Designing a minibinder against a GntR family regulator from Neisseria

The target, a GntR family transcriptional regulator from Neisseria, presents a helical surface on which leucines and aromatic rings lie among serines and charged side chains. A binder has to cover the oily groups while leaving the polar ones either a partner or access to water.

Target sequence: MKEFPDLEKRLIMLEVAVQDLEDRSLADSFVLSWLLQRITRQEPTSIEQVRSFLQAQAKTFEPDSVQREHLESLLELVESAQELA

Starting minibinder, 92 residues: NNEEAKEEALDKVEDAKDILEKVQEEVEEDEELDDKDKKKLKKLLLKVLEIRINRAKRIIKKNDNLTPEVLARIIDRLSTIVEKVIDAVNSV

Modelled complex:
């Protein structure tokens, strides 16, 4: 009896973990946005080096991989900050 | 019924995109936002939301076996992200 809902309990705990990781990732994105906005104005050459590094790192991962997709999302954010500067 | 749930989820993603576009327009046209640094930060925060909407759309479109329950969880998470980003934009 107690063992029957074990799989459902595991699914719920995974959903909690996924939500926690997404919340942390979003908070990190807010901090990155704030820092990028400030730094692109003050040190545009340094931000171009970051953009180039992200582009190179993304290419080391397979197309459609989670790692490449995430690095390309960070690249989008950096490039948007450069355009707004 | 998985196809109906997928169509409903994609409609909800489109609703999130409509919200993003409306807020982007409000930020762009706000003539009383004198601080250009704040305006740029608001636009960048909205770029974060755009990225998350596009990610949700890709996940839903690329995965044929998503159940209605999984699709609802994806949409619930996206709705939370929309609310938090808009709160962040308004607190700048």

The binder meets the target with its second and third helices. Each design makes substitutions in the baseline, meaning the best binder so far. All structures and effects on binding described here come from computation, and none from experiment.

The first design puts phenylalanine in place of Val48 and leucine in place of Ile51, both on the binder's second helix. The valine rests against the target's Ser29 and Leu77, and the isoleucine against its Ser73, Glu76 and Leu77. Predicted affinity falls sharply, and the substitutions are dropped. The binder can no longer be placed reliably on the target. Crowding by the ring is plausible, but cannot be separated from the effect of the leucine.

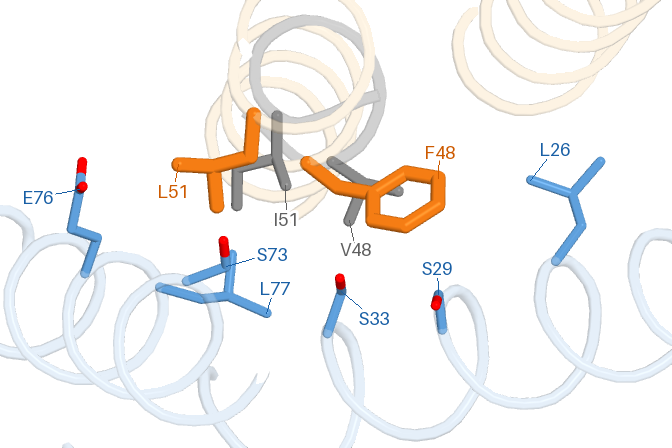
Phenylalanine at 48 and leucine at 51 near target Ser29, Ser73 and Leu77, with old side chains gray, new ones orange and target residues blue. In every panel, a dashed line is a polar contact in that particular model; the description keeps to bonds found in a majority of the models.

Histidine in place of Lys47 comes with glutamine in place of Arg58. The lysine forms a salt bridge with target Glu76, and the arginine another with target Glu69. This design scores below the baseline. Histidine keeps a hydrogen bond to Glu76, while glutamine finds no lasting partner. Giving up two charge pairs along this acidic stretch probably accounts for the loss.

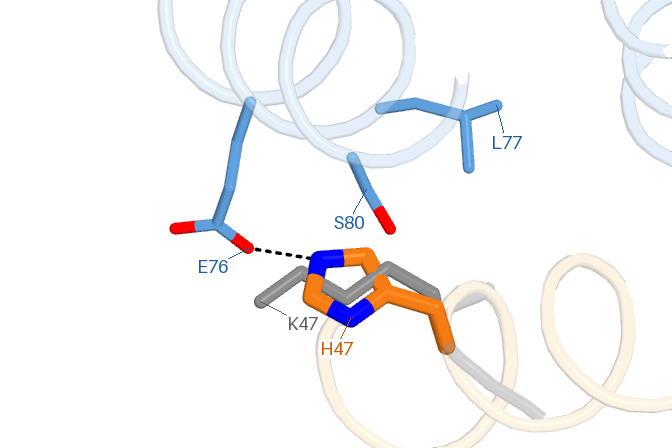
Histidine in place of Lys47, with target Glu76, Leu77 and Ser80.

Next come glutamate in place of Leu45, which touches target Phe30, and serine in place of Arg73, which pairs with target Glu15. Predicted affinity is essentially unchanged, so the baseline stays. The glutamate still lies against Phe30, and the serine hydrogen-bonds to Glu15. Binder Val85 and Ala88 leave the Phe30 ring as binder Val48 reaches it, so the changes may offset one another.

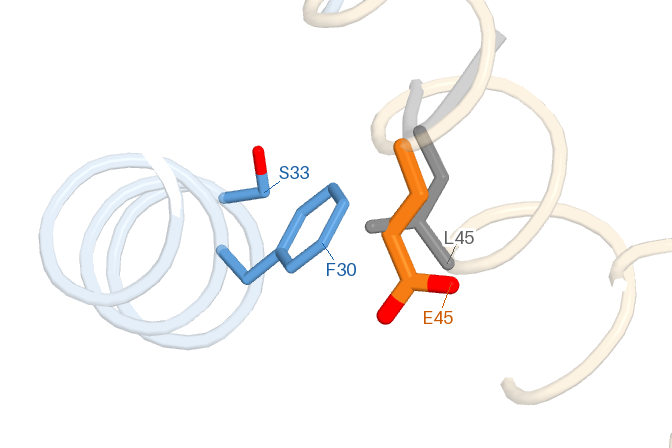
Glutamate in place of Leu45, beside target Phe30 and Ser33.

Another design has glutamate in place of Gln24, arginine in place of Asn54 and glutamine in place of Lys84. Of the old residues, only the lysine has a steady contact, with target Leu26. The result is level with the baseline and is not kept. Glutamine preserves that contact and arginine adds a salt bridge to target Glu76. Binder Lys40 also comes near the like charge of target Arg41, which may cancel any benefit.

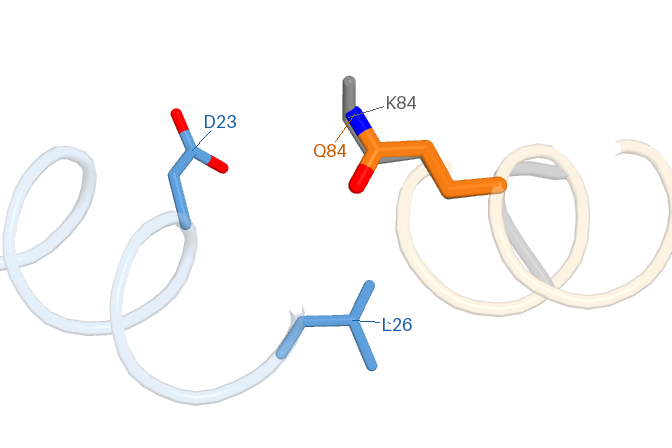
Glutamine in place of Lys84, with target Asp23 and Leu26.

Valine in place of Leu44 alters a side chain that spans the target's Ser33, Leu77, Ser80, Ala81 and Leu84. The design is expected to be a weaker binder. Valine no longer reaches Ser80 or Leu84 of the target, and new contacts by its neighbours do not compensate. Leucine's extra length seems necessary to fill this space.

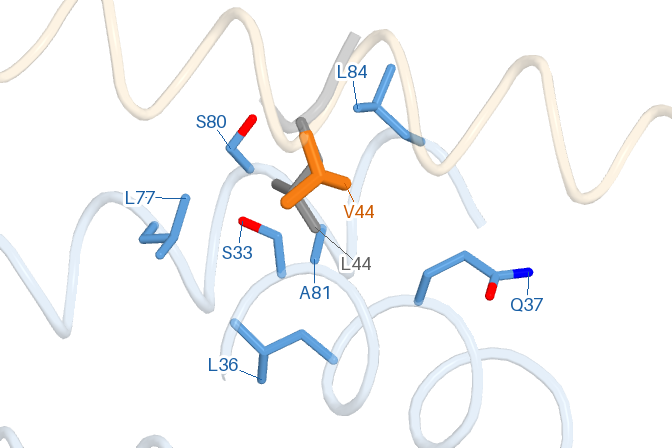
Valine in place of Leu44, among target Ser33, Leu77, Ser80, Ala81 and Leu84.

On the third helix, asparagine goes in place of Thr80, which has no steady partner, and threonine in place of Val85, which touches target Phe30. Predicted affinity rises, and this design becomes the baseline. Asparagine hydrogen-bonds to target Asp23 and threonine stays against Phe30, although binder Lys84 leaves target Leu26. An amide donating to a carboxylate is a reasonable explanation, but this design alone cannot divide the credit.

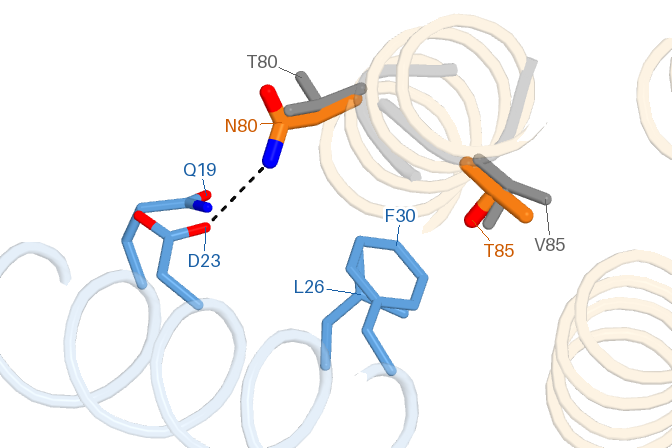
Asparagine at 80 and threonine at 85, with target Gln19, Asp23, Leu26 and Phe30.

Methionine in place of Lys47 is paired with valine in place of Ile51. The lysine bridges to target Glu76, and the isoleucine lies on that glutamate and target Ser73. A large predicted loss follows. Methionine settles against the target's Ser80, Ala81 and Leu84, away from Glu76, while binder Leu41, Leu44 and Val48 each give up some packing. Binder Arg58 now pairs with Glu76, but apparently cannot make up for the missing lysine and the disturbed fit.

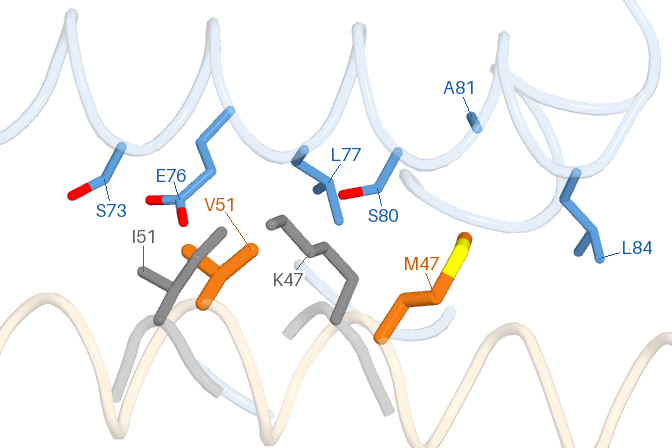
Methionine at 47 and valine at 51, with target Ser73, Glu76, Ser80 and Leu84.

One design combines glutamine in place of Asp37, histidine in place of Arg52 and threonine in place of Ile81. The aspartate engages target Gln37 and Arg41, the arginine hydrogen-bonds to target Ser25 and Ser29, and both arginine and isoleucine touch target Leu26. It scores far below the baseline. Contact with Leu26 survives, but the salt bridge to Arg41 and the bonds to the serines disappear. These losses may matter in combination, though the contacts identify no single cause.

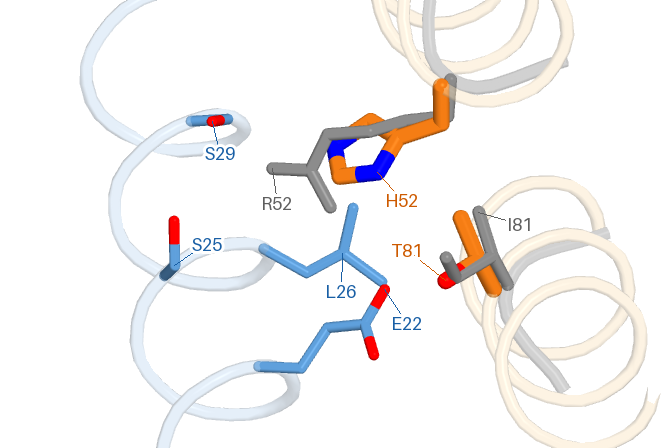
Histidine at 52 and threonine at 81, with target Glu22, Ser25, Leu26 and Ser29.

Histidine in place of Arg52, the partner of those serines, is then tried with glutamate in place of Leu45, the neighbour of target Phe30. Predicted affinity holds steady, and neither is adopted. Histidine only grazes target Leu26, while glutamate remains on Phe30. The arginine's hydrogen bonds appear dispensable here, so their absence alone is unlikely to explain the previous result.

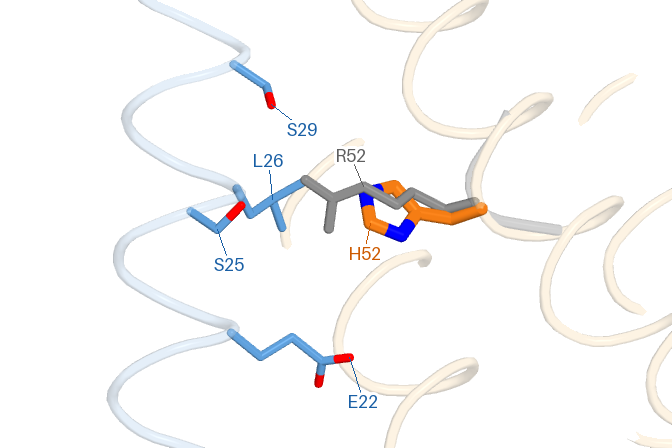
Histidine in place of Arg52, near target Ser25, Leu26 and Ser29.

Glutamate in place of Asp34 lengthens a loop residue that has no regular contact with the target. There is no appreciable predicted change. The glutamate keeps the same charge and likewise finds no partner, so the baseline stands.

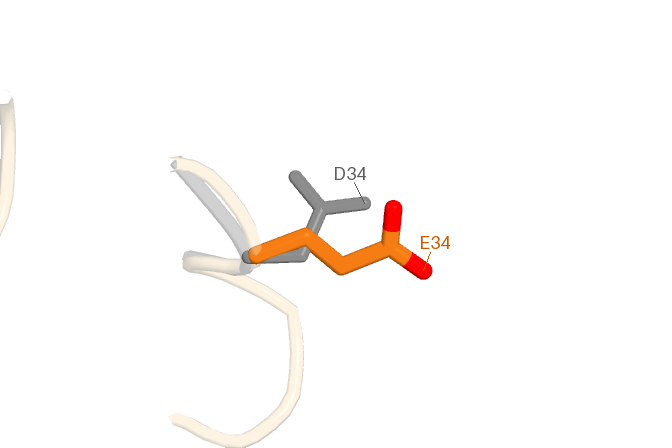
Glutamate in place of Asp34, with no target residue near enough to show.

The next design has glutamine in place of Val48, histidine in place of Arg55 and tyrosine in place of Arg73. The valine sits against target Ser29 and Leu77, Arg55 brushes target His70 and Ser73, and Arg73 pairs with target Glu15. Predicted affinity falls. The new residues all form hydrogen bonds, respectively to the target's Ser29, Glu69 and the backbone of Glu15. However, position 48 loses its packing against Leu77, and binder Arg52 its bond to Ser29. Burying an amide where a hydrocarbon fitted may cost more than a hydrogen bond returns, although the other substitutions could contribute.

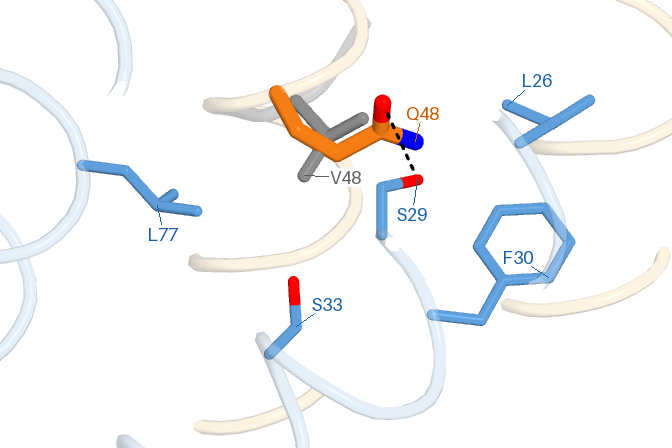
Glutamine in place of Val48, with target Ser29, Phe30 and Leu77.

Phenylalanine in place of Leu45 comes with threonine in place of both Ile59 and Ile81. The leucine touches target Phe30, Ile81 touches target Leu26, and Ile59 has no steady target contact. The outcome is a predicted gain, and all three enter the baseline. The new ring covers target Ser33 as well as Phe30, and binder Val48 also reaches Phe30. Binder Thr81 stays on Leu26, while target Glu22 switches its salt bridge from binder Arg77 to Arg52. Broader aromatic packing is a plausible reason, though it is not isolated here.

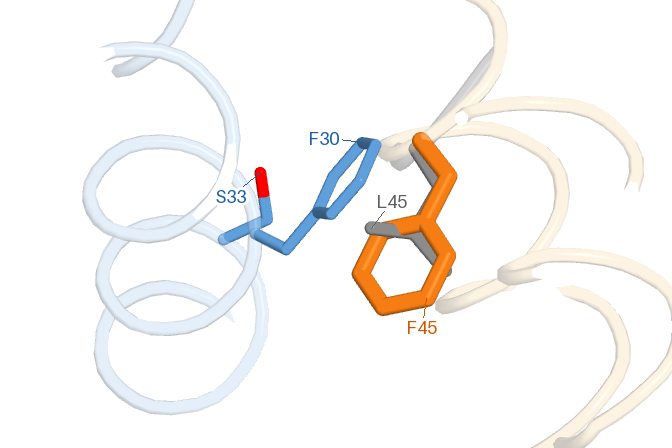
Phenylalanine in place of Leu45, beside target Phe30 and Ser33.

Lysine in place of Arg52 is combined with aspartate in place of Asn90. The arginine now engages the target's Glu22, Ser25, Leu26 and Ser29, whereas the asparagine lies outside the interface. The design scores alongside the baseline and is set aside. Lysine retains only the packing against Leu26, again suggesting that this polar network adds little, perhaps because water serves these groups about as well.

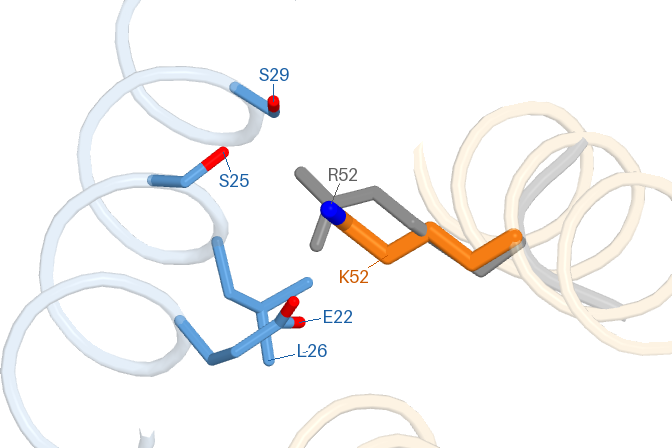
Lysine in place of Arg52, with target Glu22, Ser25, Leu26 and Ser29.

Valine in place of Thr85 restores the starting residue at a position touching target Phe30. Predicted affinity hardly moves, and threonine stays. The similarly shaped valine contacts both Phe30 and Leu26 of the target. This points to binder Asn80 as the source of the earlier paired gain, although the baseline has changed since then.

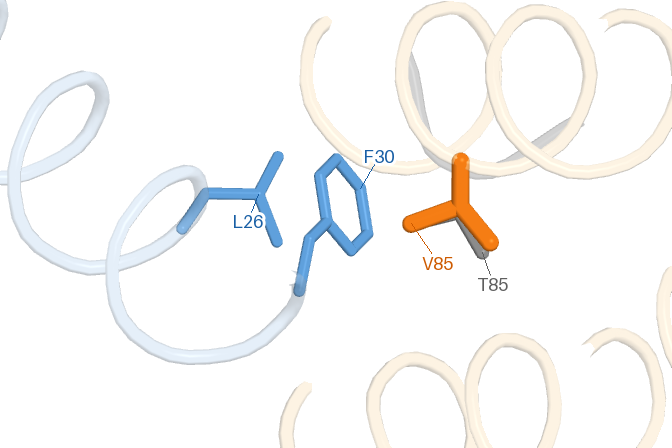
Valine in place of Thr85, with target Leu26 and Phe30.

Tyrosine in place of Phe45 adds a hydroxyl to the ring that lies on target Phe30 and Ser33. This design is expected to be a stronger binder and becomes the baseline. The ring keeps the same partners, while binder Asp37 gains packing against target Arg41 and binder Ile51 against target Ser73. No hydrogen bond from the hydroxyl to the target appears. The gain belongs to this substitution, but a subtly better seating of the helix is only a possible explanation.

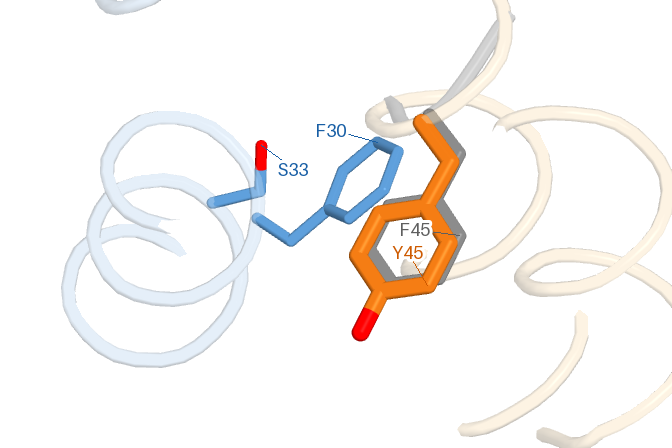
Tyrosine in place of Phe45, beside target Phe30 and Ser33.

Glutamate in place of Leu33, a loop residue with no steady target partner, accompanies leucine in place of Tyr45, which covers target Phe30 and Ser33. The pair brings a predicted loss. Leucine reaches only Phe30, binder Val48 loses touch with that ring, and binder Glu50 approaches the like charge of target Glu76. The result fits a preference for an aromatic residue at 45, though the loop substitution may also matter.

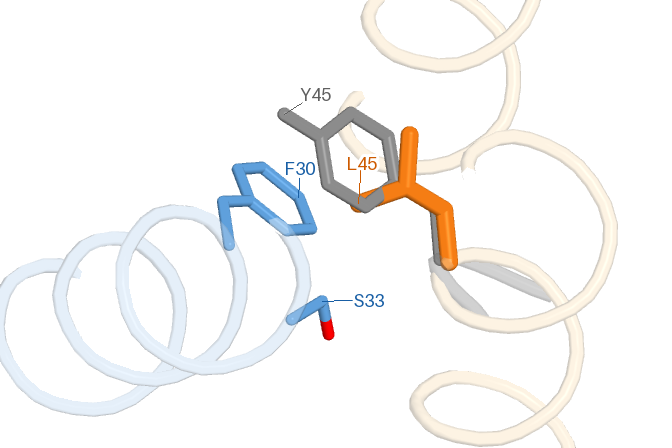
Leucine in place of Tyr45, beside target Phe30 and Ser33.

Serine in place of Ala88 changes another neighbour of target Phe30. The prediction is about even, and alanine is retained. Serine makes the same contact, so there seems to be room for a hydroxyl but no reward for it.

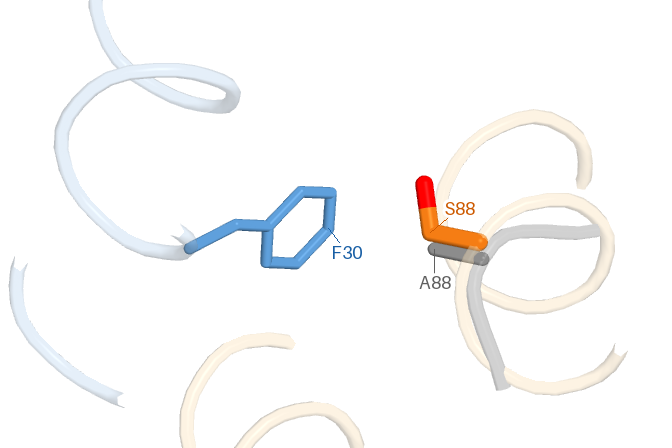
Serine in place of Ala88, with target Phe30.

Asparagine in place of Asp37 neutralizes a residue that has a salt bridge to target Arg41 and a backbone hydrogen bond to target Gln37. Predicted affinity stays much the same, and the baseline is kept. The backbone bond and the packing against Arg41 persist without the charge pair, which therefore seems to contribute little.

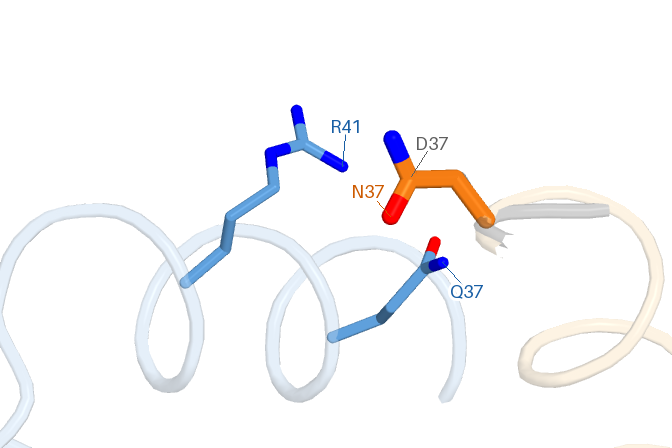
Asparagine in place of Asp37, with target Gln37 and Arg41.

Histidine in place of Asp37 and alanine in place of Arg73 alter the salt-bridge partners of target Arg41 and Glu15, respectively. The design scores on a par with the baseline and is not carried forward. Histidine keeps the backbone bond to target Gln37 and lies against Arg41, while alanine scarcely reaches Glu15. Both charge pairs sit toward the ends of the interface, where exposure to water may limit their value.

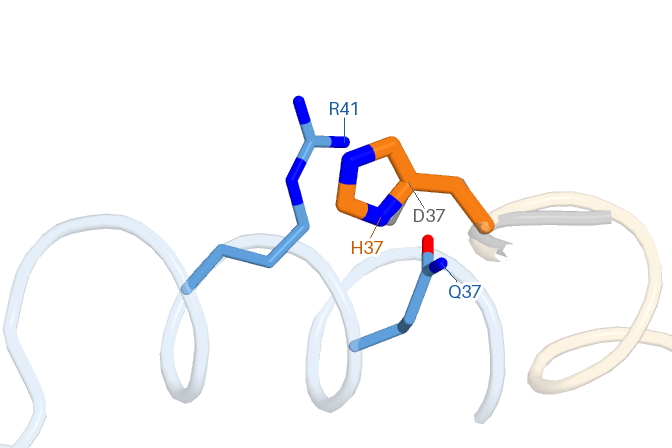
Histidine in place of Asp37, with target Gln37 and Arg41.

The best design overall is the one that introduces Tyr45, which also carries Thr59, Asn80, Thr81 and Thr85. Its predicted affinity is far above that of the starting binder, and its interface is modelled with confidence.

Final sequence: NNEEAKEEALDKVEDAKDILEKVQEEVEEDEELDDKDKKKLKKLYLKVLEIRINRAKRTIKKNDNLTPEVLARIIDRLSNTVEKTIDAVNSV

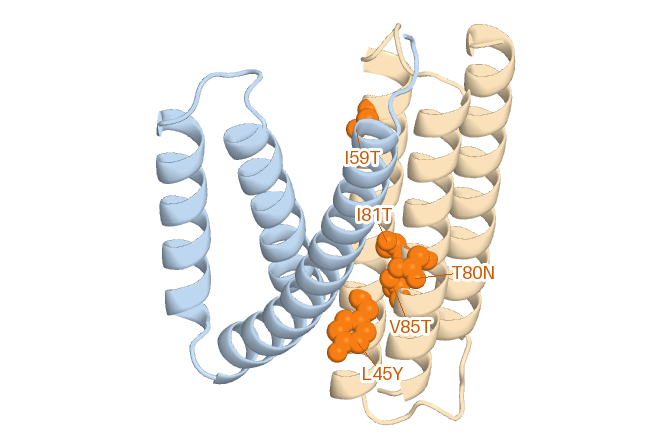
The whole final complex, with the target pale blue, the binder pale orange and side chains that differ from the start as orange spheres.

The predictions favor a closely fitted, largely nonpolar strip on the binder's second helix. That means leucine at 44, long enough to reach target Ser80 and Leu84, and an aromatic ring at 45 over target Phe30 and Ser33, with tyrosine preferred to phenylalanine. Valine at 48 and isoleucine at 51 are worth keeping, since every design that alters them is predicted to bind more weakly, although neither is changed alone.

Around this strip, the predictions favor lysine at 47 facing target Glu76, possibly arginine at 58 facing target Glu69, and asparagine at 80 as a hydrogen-bond donor to target Asp23. These preferences are inferred from combined substitutions. Binder positions 85 and 88 accept small polar or nonpolar side chains against target Phe30. Positions 37, 52 and 73 can each give up polar contacts in some designs without a predicted cost, though changing 37, 52 and 81 together brings a large predicted loss. The other changes that the predictions argue against are shortening 44, putting a bulky or polar group at 48, and removing the positive charge at 47.